Student: The target is the glutaredoxin-like protein DUF836 from Thiotrichaceae: MSILSKELIVYYRDGCHLCDQATDSLITLQQELGYEIKQIDIDNDPQVTEVMRKQYHADIPVITYQDEVIFYHFFDEIAVRQALAKNS

The starting antibody Fv is: VH: QVQLVQSGAEVKKPGSSVKVSCKASGGTSKNSYESWVRQAPGQGLEWMGGIIPLTGTANYAQKFQGRVTITADESTSTAYMELSSLRSEDTAVYYCARTEDFMLGGTFEYWGRGTLVTVSS VL: DIQMTQSPSTLSASVGDRVTITCRASEGDYNDLAWYQQKPGKAPKLLIYKDDILGSGVPSRFSGSRSGTEFTLTISSLQPDDFATYYCQQRLGGLVTFGGGTKVEIK

This is the structural model for those sequences.
Amino acid sequence: MSILSKELIVYYRDGCHLCDQATDSLITLQQELGYEIKQIDIDNDPQVTEVMRKQYHADIPVITYQDEVIFYHFFDEIAVRQALAKNS
Amino acid sequence: QVQLVQSGAEVKKPGSSVKVSCKASGGTSKNSYESWVRQAPGQGLEWMGGIIPLTGTANYAQKFQGRVTITADESTSTAYMELSSLRSEDTAVYYCARTEDFMLGGTFEYWGRGTLVTVSS
Amino acid sequence: DIQMTQSPSTLSASVGDRVTITCRASEGDYNDLAWYQQKPGKAPKLLIYKDDILGSGVPSRFSGSRSGTEFTLTISSLQPDDFATYYCQQRLGGLVTFGGGTKVEIK
């Protein structure tokens, strides 16, 4: 039994229009699916390693759930629903 | 290792459509990304578009937007590329290409052997 | 879509030469680059991805580097198997653009 809330992590970069679009879409869908959204600045967050930055650099926004990437670059509603359904 | 098997060569008339298939075998992942790259005789490589088979999400090069449709059937591990309104300039070898990690999306580790499509009257 | 300018289009070299091929992207500090080798009648083979990581089984004489929007493939000592056409390919997420290619010919 898990008591942890559902949390999506958005890896983003300042000035990234696709990141803004994905976040806006996630906020809209949040009303239905009830997850939380955490944003991590891939360039400036001190916990982001050089290896992680290189891994995600060309694919932002990168969205993860339970440490798995569920979609990247373009918002993907189906991917969000599938990821949450596996763990519901 | 992943192997990509494409459908056979085709001869088409101008104005018609062609649909090329690409079957993946040897293990796949939920993170795969499949793309179509063409090469006209004596010319360079030209990316047409790609798809995430798991979700059906497709991306297209601006040049082909409106003429190309890429689909995937996850149950058979097969992707399809359909190009409509064919012209003689569409004569090319059409490759499917794939990565098994979409974080490498658009970086093609595995390639099919290519399908020659000839457009002539 | 991002434009890729690859140079030179043709390069004549001898076995043992250091060979350098350049690609410039029209924009985008947020992309990364791959390099492919292609021999006549065959599909391309991945050499380098994410600017400078060697593909599986690729000899260490191949290396890649990046400075801003300018990308370089280097072959430190050209071997007979390296006479081929080379393509750069930028990607930004799932969107891809190839350079025009560089044919490396025997001098």

All structures and binding outcomes here are computed predictions, with no experiment behind them.

Suppose H:Leu104Ile is introduced into CDR-H3, numbering each chain sequentially. What happens to binding?

Tutor: Probably little change, by the prediction. The mutation moves the branch point of a hydrophobic side chain, and neither version of the antibody settles reliably on the target. The starting design remains the incumbent.

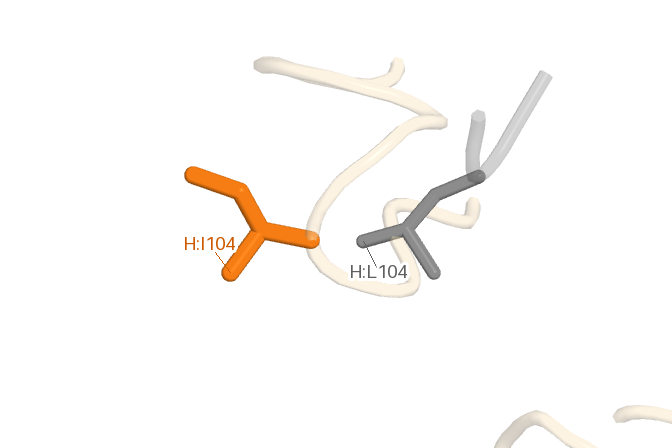
H:Leu104Ile, with the old binder laid onto the new pose, the old side chain gray and the new one orange; target residues, blue in these close-ups, are too distant to be drawn. Only one of the repeated predictions is pictured each time, with dashes for its possible hydrogen bonds; the text counts only contacts that most of the models share.

Student: How do H:Phe102Met in CDR-H3 and L:Tyr30Asn in CDR-L1 together alter recognition?

Tutor: Predicted recognition worsens. Both aromatic rings go, one for a flexible hydrophobic chain and one for a small amide. That may remove useful packing surface, but there is no dependable pose to confirm it. The incumbent stays.

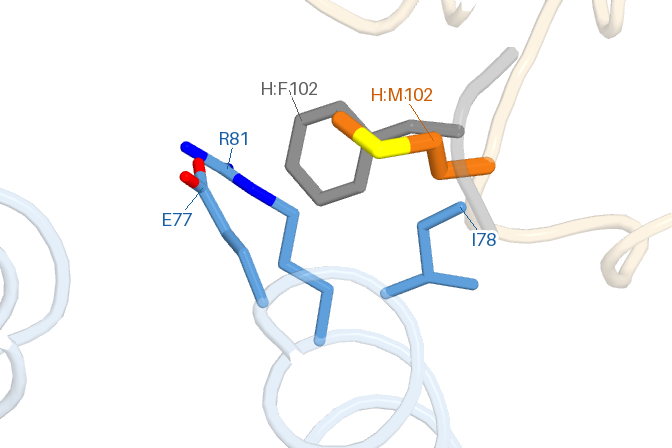
H:Phe102Met near target Glu77, Ile78 and Arg81, with the old binder laid onto the new pose.

Student: Does L:Gly93Asp, in CDR-L3, make this a weaker binder?

Tutor: Yes, weaker in the prediction, so it is dropped. Aspartate adds negative charge and restricts a flexible backbone, but with the docking uncertain, no contact explains the decline.

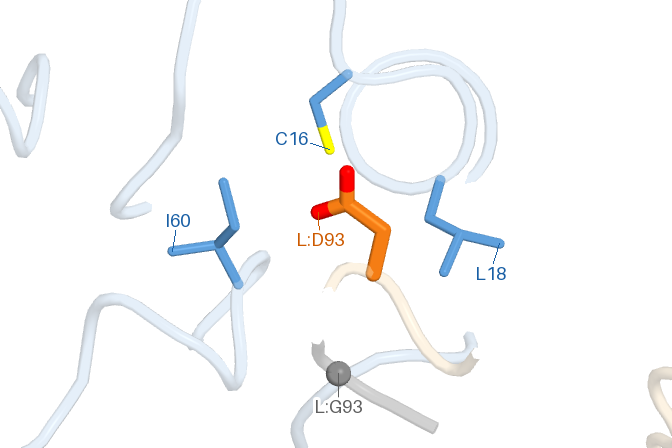
L:Gly93Asp near target Cys16, Leu18 and Ile60, with the old binder laid onto the new pose.

Student: Estimate whether H:Thr57Leu in CDR-H2 with L:Lys50Ile in CDR-L2 improves, impairs or maintains binding.

Tutor: The pair likely impairs it. A hydroxyl and a positive charge give way to hydrocarbon, and the antibody still finds no clear placement. I cannot tell which mutation is responsible, and neither is kept.

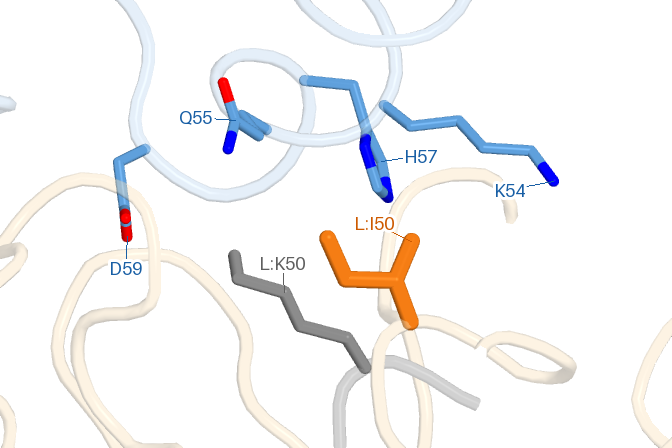
L:Lys50Ile with target Lys54, Gln55, His57 and Asp59.

Student: Suppose we introduce H:Phe102Lys and L:Tyr30Ser. What happens?

Tutor: Binding is expected to weaken. The CDR-H3 ring becomes a charged chain and the CDR-L1 ring a small alcohol. Losing aromatic surface is again a possible cause, though the pose is too uncertain to say. The incumbent holds.

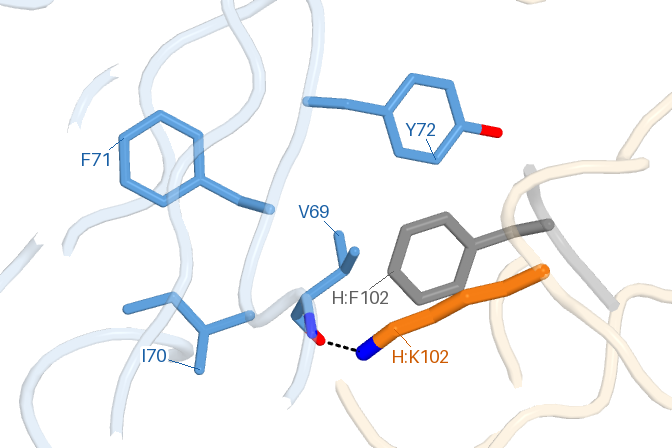
H:Phe102Lys with target Val69, Ile70, Phe71 and Tyr72.

Student: How does L:Tyr30Lys alone alter recognition?

Tutor: Modelled recognition worsens. In this background, a flexible cation serves CDR-L1 less well than the ring, though neither has an identifiable partner on the target. Tyrosine stays.

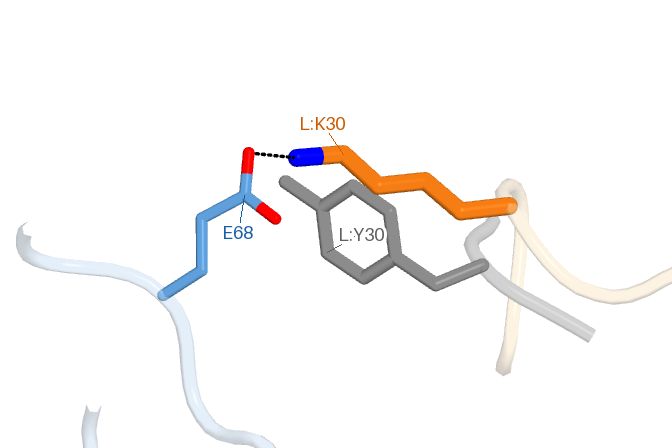
L:Tyr30Lys near target Glu68, with the old binder laid onto the new pose.

Student: I wonder whether H:Phe102Tyr with L:Asp32Ser, in CDR-L1, gives a weaker binder.

Tutor: It does, according to the prediction. The ring survives with an added hydroxyl, while the light chain loses a negative charge. The docking remains unresolved, so the cause is unclear and we keep the incumbent.

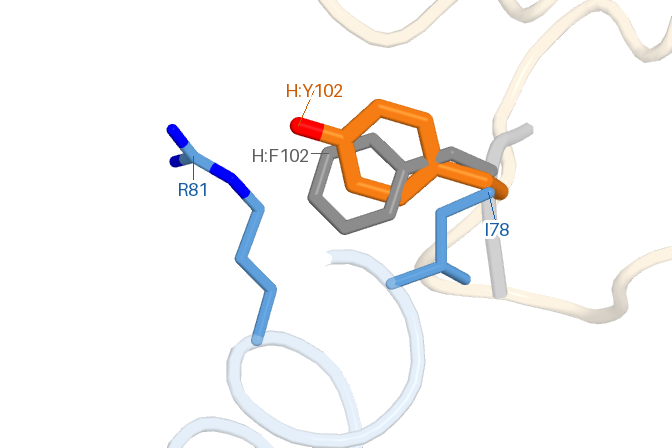
H:Phe102Tyr near target Ile78 and Arg81, with the old binder laid onto the new pose.

Student: What is your estimate for L:Tyr30Leu together with L:Gly94Ile in CDR-L3?

Tutor: They likely impair binding. An aliphatic chain replaces the tyrosine ring, and a bulky, branched residue replaces glycine. Either could disturb its loop, but no trustworthy pose emerges to show how. Both are discarded.

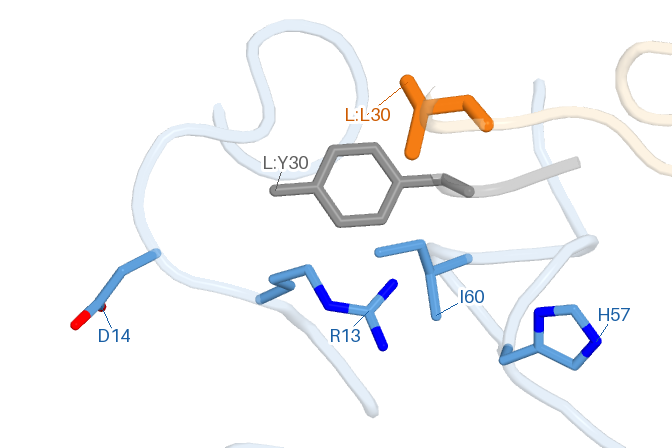
L:Tyr30Leu with target Arg13, Asp14, His57 and Ile60.

Student: Suppose H:Lys30Tyr goes into CDR-H1. What happens to binding?

Tutor: Little change is predicted. Where the lysine had no definable contacts, the tyrosine rests against target Ile70 and Lys86. A ring suits their hydrocarbon surfaces, yet this brings no clear advantage, and the starting design is still the incumbent.

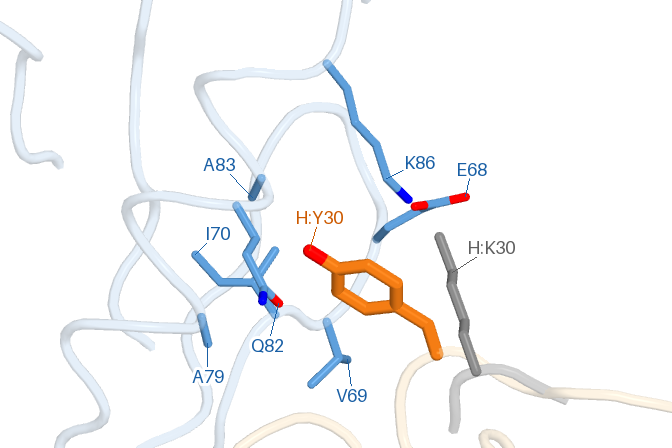
H:Lys30Tyr with target residues including Glu68, Val69, Ile70 and Lys86.

Student: How do L:Arg91His and L:Leu92Tyr, neighbours in CDR-L3, alter recognition?

Tutor: Predicted recognition improves, and this variant becomes the incumbent. The old residues had no settled partners. Now both rings lie against target Ala58, while L:His91 hydrogen-bonds to target Asp59 and L:Tyr92 to target Arg13. Rings with polar groups can cover a small hydrophobic spot while satisfying the charged residues around it, which plausibly anchors the loop. The credit belongs to the pair.

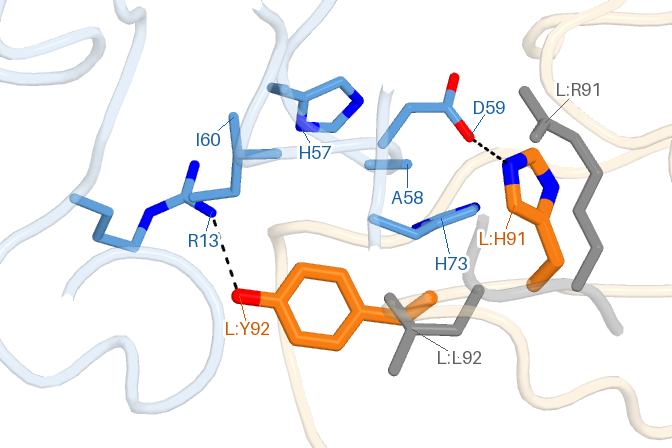
L:Arg91His and L:Leu92Tyr with target residues including Arg13, His57, Ala58 and Asp59.

Student: Does H:Gly106Leu, in CDR-H3, weaken that new incumbent?

Tutor: Yes, the prediction is a weaker binder. The glycine makes no consistent contact with the target, yet with leucine the antibody no longer docks convincingly. I infer that the loop needs either the room or the backbone freedom that glycine allows, so it stays.

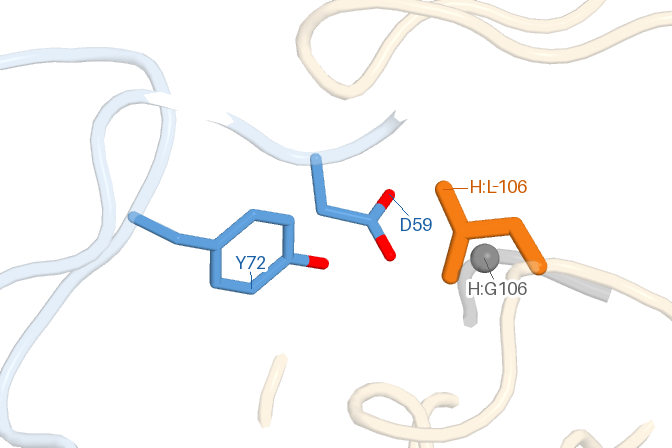
H:Gly106Leu with target Asp59 and Tyr72.

Student: Estimate the effect of combining H:Leu104Ile and L:Tyr30Lys on the incumbent.

Tutor: They likely improve binding, and both are carried forward. Neither side chain at H:104 touches the target consistently. L:Lys30, like the tyrosine before it, lies against target Arg13 and hydrogen-bonds through its backbone to target His57, but it also brings positive charge close to that arginine.

These contacts don't explain the gain. In the starting design, the isoleucine alone changed little and the lysine alone did worse, so the pairing or the new CDR-L3 may matter.

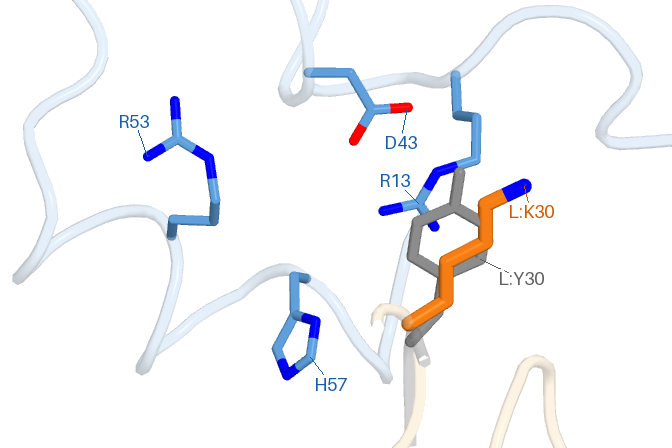
L:Tyr30Lys with target Arg13, Asp43, Arg53 and His57.

Student: Suppose we add H:Phe102Glu and, in CDR-L1, L:Asn31Ile. What happens?

Tutor: Predicted binding weakens sharply, and the incumbent stands. H:Phe102 nestles among target Tyr56, Asp59, Val62, Val69 and Tyr72, and L:Asn31 makes a backbone hydrogen bond to target His57. With the mutations, no reliable pose remains. A carboxylate should fit poorly in a largely hydrophobic patch beside an aspartate, although the isoleucine may contribute too.

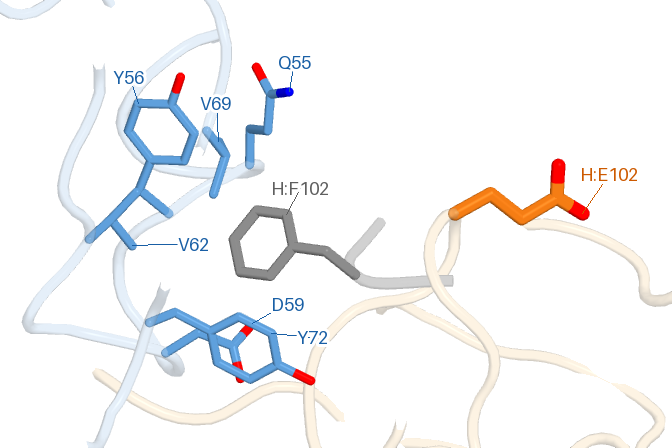
H:Phe102Glu with target Gln55, Tyr56, Asp59, Val62, Val69 and Tyr72, the variant laid onto the earlier design's pose.

Student: How do H:Asn59Ile in CDR-H2 and L:Asp32Asn in CDR-L1 alter recognition?

Tutor: It worsens in the model, so neither is kept. Isoleucine leans on target Phe74 as the asparagine did. L:Asn32 preserves the hydrogen bond to target His57 and the packing against target Ala58, and removes a negative charge close to target Asp59. That sounds helpful, but the salt bridge from L:Lys50 to that same aspartate disappears. Perhaps L:Asp32 helps position the lysine, though the paired mutations leave this open.

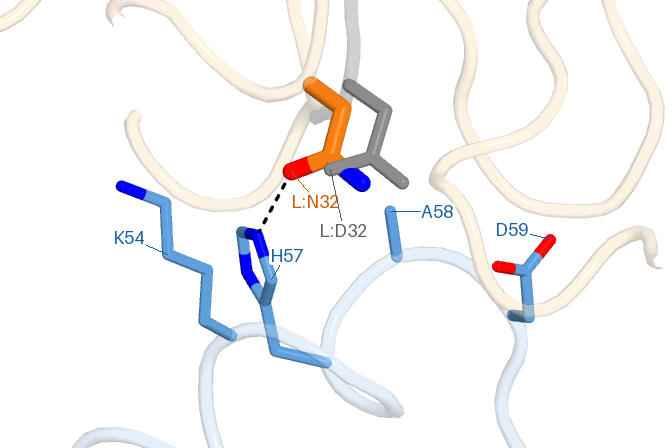
L:Asp32Asn with target Lys54, His57, Ala58 and Asp59.

Student: Is the binder weaker with H:Phe102Leu and L:Lys30Gln?

Tutor: Yes, it is predicted to be weaker, and the incumbent stays. Leucine still reaches target Val69 and Tyr72 but loses target Tyr56, Asp59 and Val62. Glutamine keeps the lysine's contacts without the like charge beside target Arg13. Elsewhere, L:Gly94 gains a backbone hydrogen bond to target His73, while L:His91 slips off target Ala58. Incomplete filling of the hydrophobic patch is a plausible cause, although the leucine is not tested alone.

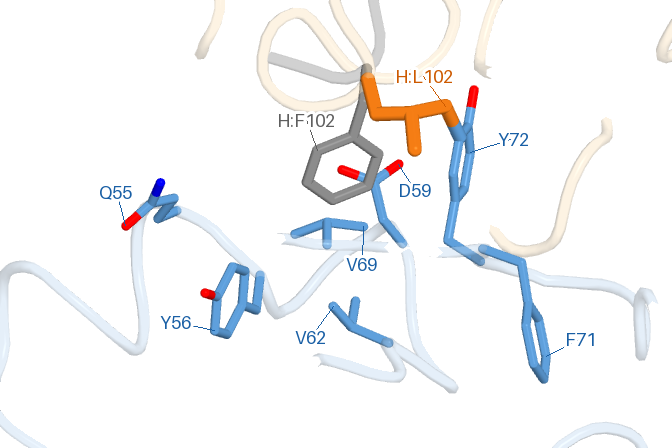
H:Phe102Leu with target residues including Tyr56, Asp59, Val62, Val69 and Tyr72.

Student: Estimate whether L:Gly93Asp improves, impairs or maintains binding in the present incumbent.

Tutor: It likely improves binding by a large margin, and this variant takes over. The glycine made a backbone-to-backbone hydrogen bond with target Ala58. Aspartate instead hydrogen-bonds to the backbone of target His17 and Leu18, and to the histidine's side chain. Those residues begin a helix, where exposed amide groups typically welcome a carboxylate.

The heavy chain adjusts too. H:Tyr33 gains packing on target Phe74 as H:Thr57 loses it, H:Asn31 loses a backbone hydrogen bond to target Tyr72, and H:Phe102 leaves target Asp59. The same mutation hurt the starting design, so it probably depends on the intervening changes, perhaps L:His91 and L:Tyr92 holding the loop in place.

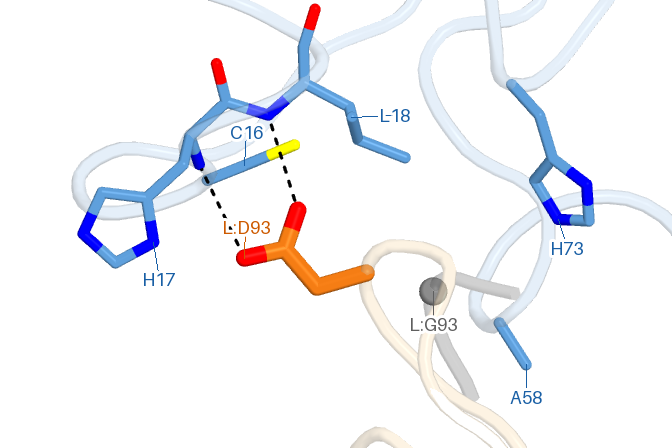
L:Gly93Asp with target Cys16, His17, Leu18, Ala58 and His73.

Student: Suppose H:Gly105Tyr is introduced into CDR-H3. What happens to binding?

Tutor: It is expected to weaken greatly, so glycine stays. The glycine only grazes target Asp59 and Tyr72. Tyrosine packs against target His73 and Phe74, and L:Asp93 gains contact with target Cys16. However, H:Thr55 loses target Asp76, H:Phe102 loses target Val69, and H:Gly106 loses its backbone hydrogen bond to target Asp59. The ring seems to win its contacts by pushing the heavy chain out of a better fit.

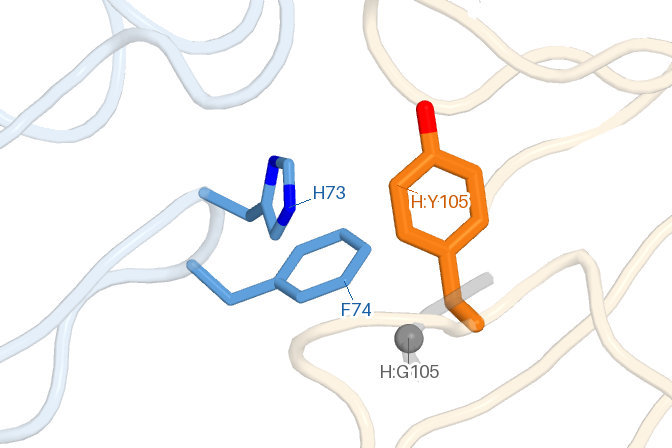
H:Gly105Tyr near target His73 and Phe74, with the old binder laid onto the new pose.

Student: Which design is best overall?

Tutor: The one carrying H:Leu104Ile, L:Tyr30Lys, L:Arg91His, L:Leu92Tyr and L:Gly93Asp: VH: QVQLVQSGAEVKKPGSSVKVSCKASGGTSKNSYESWVRQAPGQGLEWMGGIIPLTGTANYAQKFQGRVTITADESTSTAYMELSSLRSEDTAVYYCARTEDFMIGGTFEYWGRGTLVTVSS VL: DIQMTQSPSTLSASVGDRVTITCRASEGDKNDLAWYQQKPGKAPKLLIYKDDILGSGVPSRFSGSRSGTEFTLTISSLQPDDFATYYCQQHYDGLVTFGGGTKVEIK

Its predicted binding is far better than the starting design's, with moderate confidence in the interface.

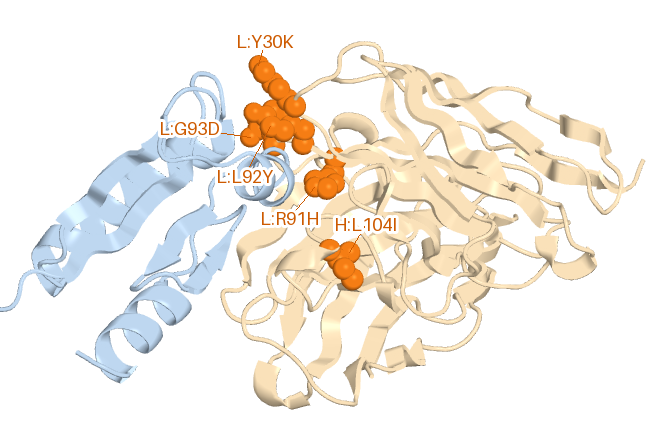
The whole final complex, with the target pale blue, the binder pale orange and side chains that differ from the start as orange spheres.

Student: What does this target want from a binder?

Tutor: The predictions favor polar rings at L:91 and L:92, covering target Ala58 and bonding to target Asp59 and Arg13. With those present, they favor aspartate at L:93 against the helix beginning at target His17.

They also favor phenylalanine at H:102, spanning target Gln55, Tyr56, Val62, Val69 and Tyr72. Every replacement fared worse, though each came with a second mutation. Nearby, H:Tyr33, H:Ile52 and H:Asn59 supply packing around target Phe74.

The modelled polar network is worth preserving: L:Lys50 pairs with target Asp59, L:Asp52 pairs with target Lys54, and L:Asn31 and L:Asp32 bond to target His57.

The predictions discourage bulk at H:105 and H:106, where glycine does better, and variants that put charge or a smaller side chain at H:102. They also caution against judging a contact in isolation, since relieving a repulsion or adding packing can coincide with losses elsewhere in the interface.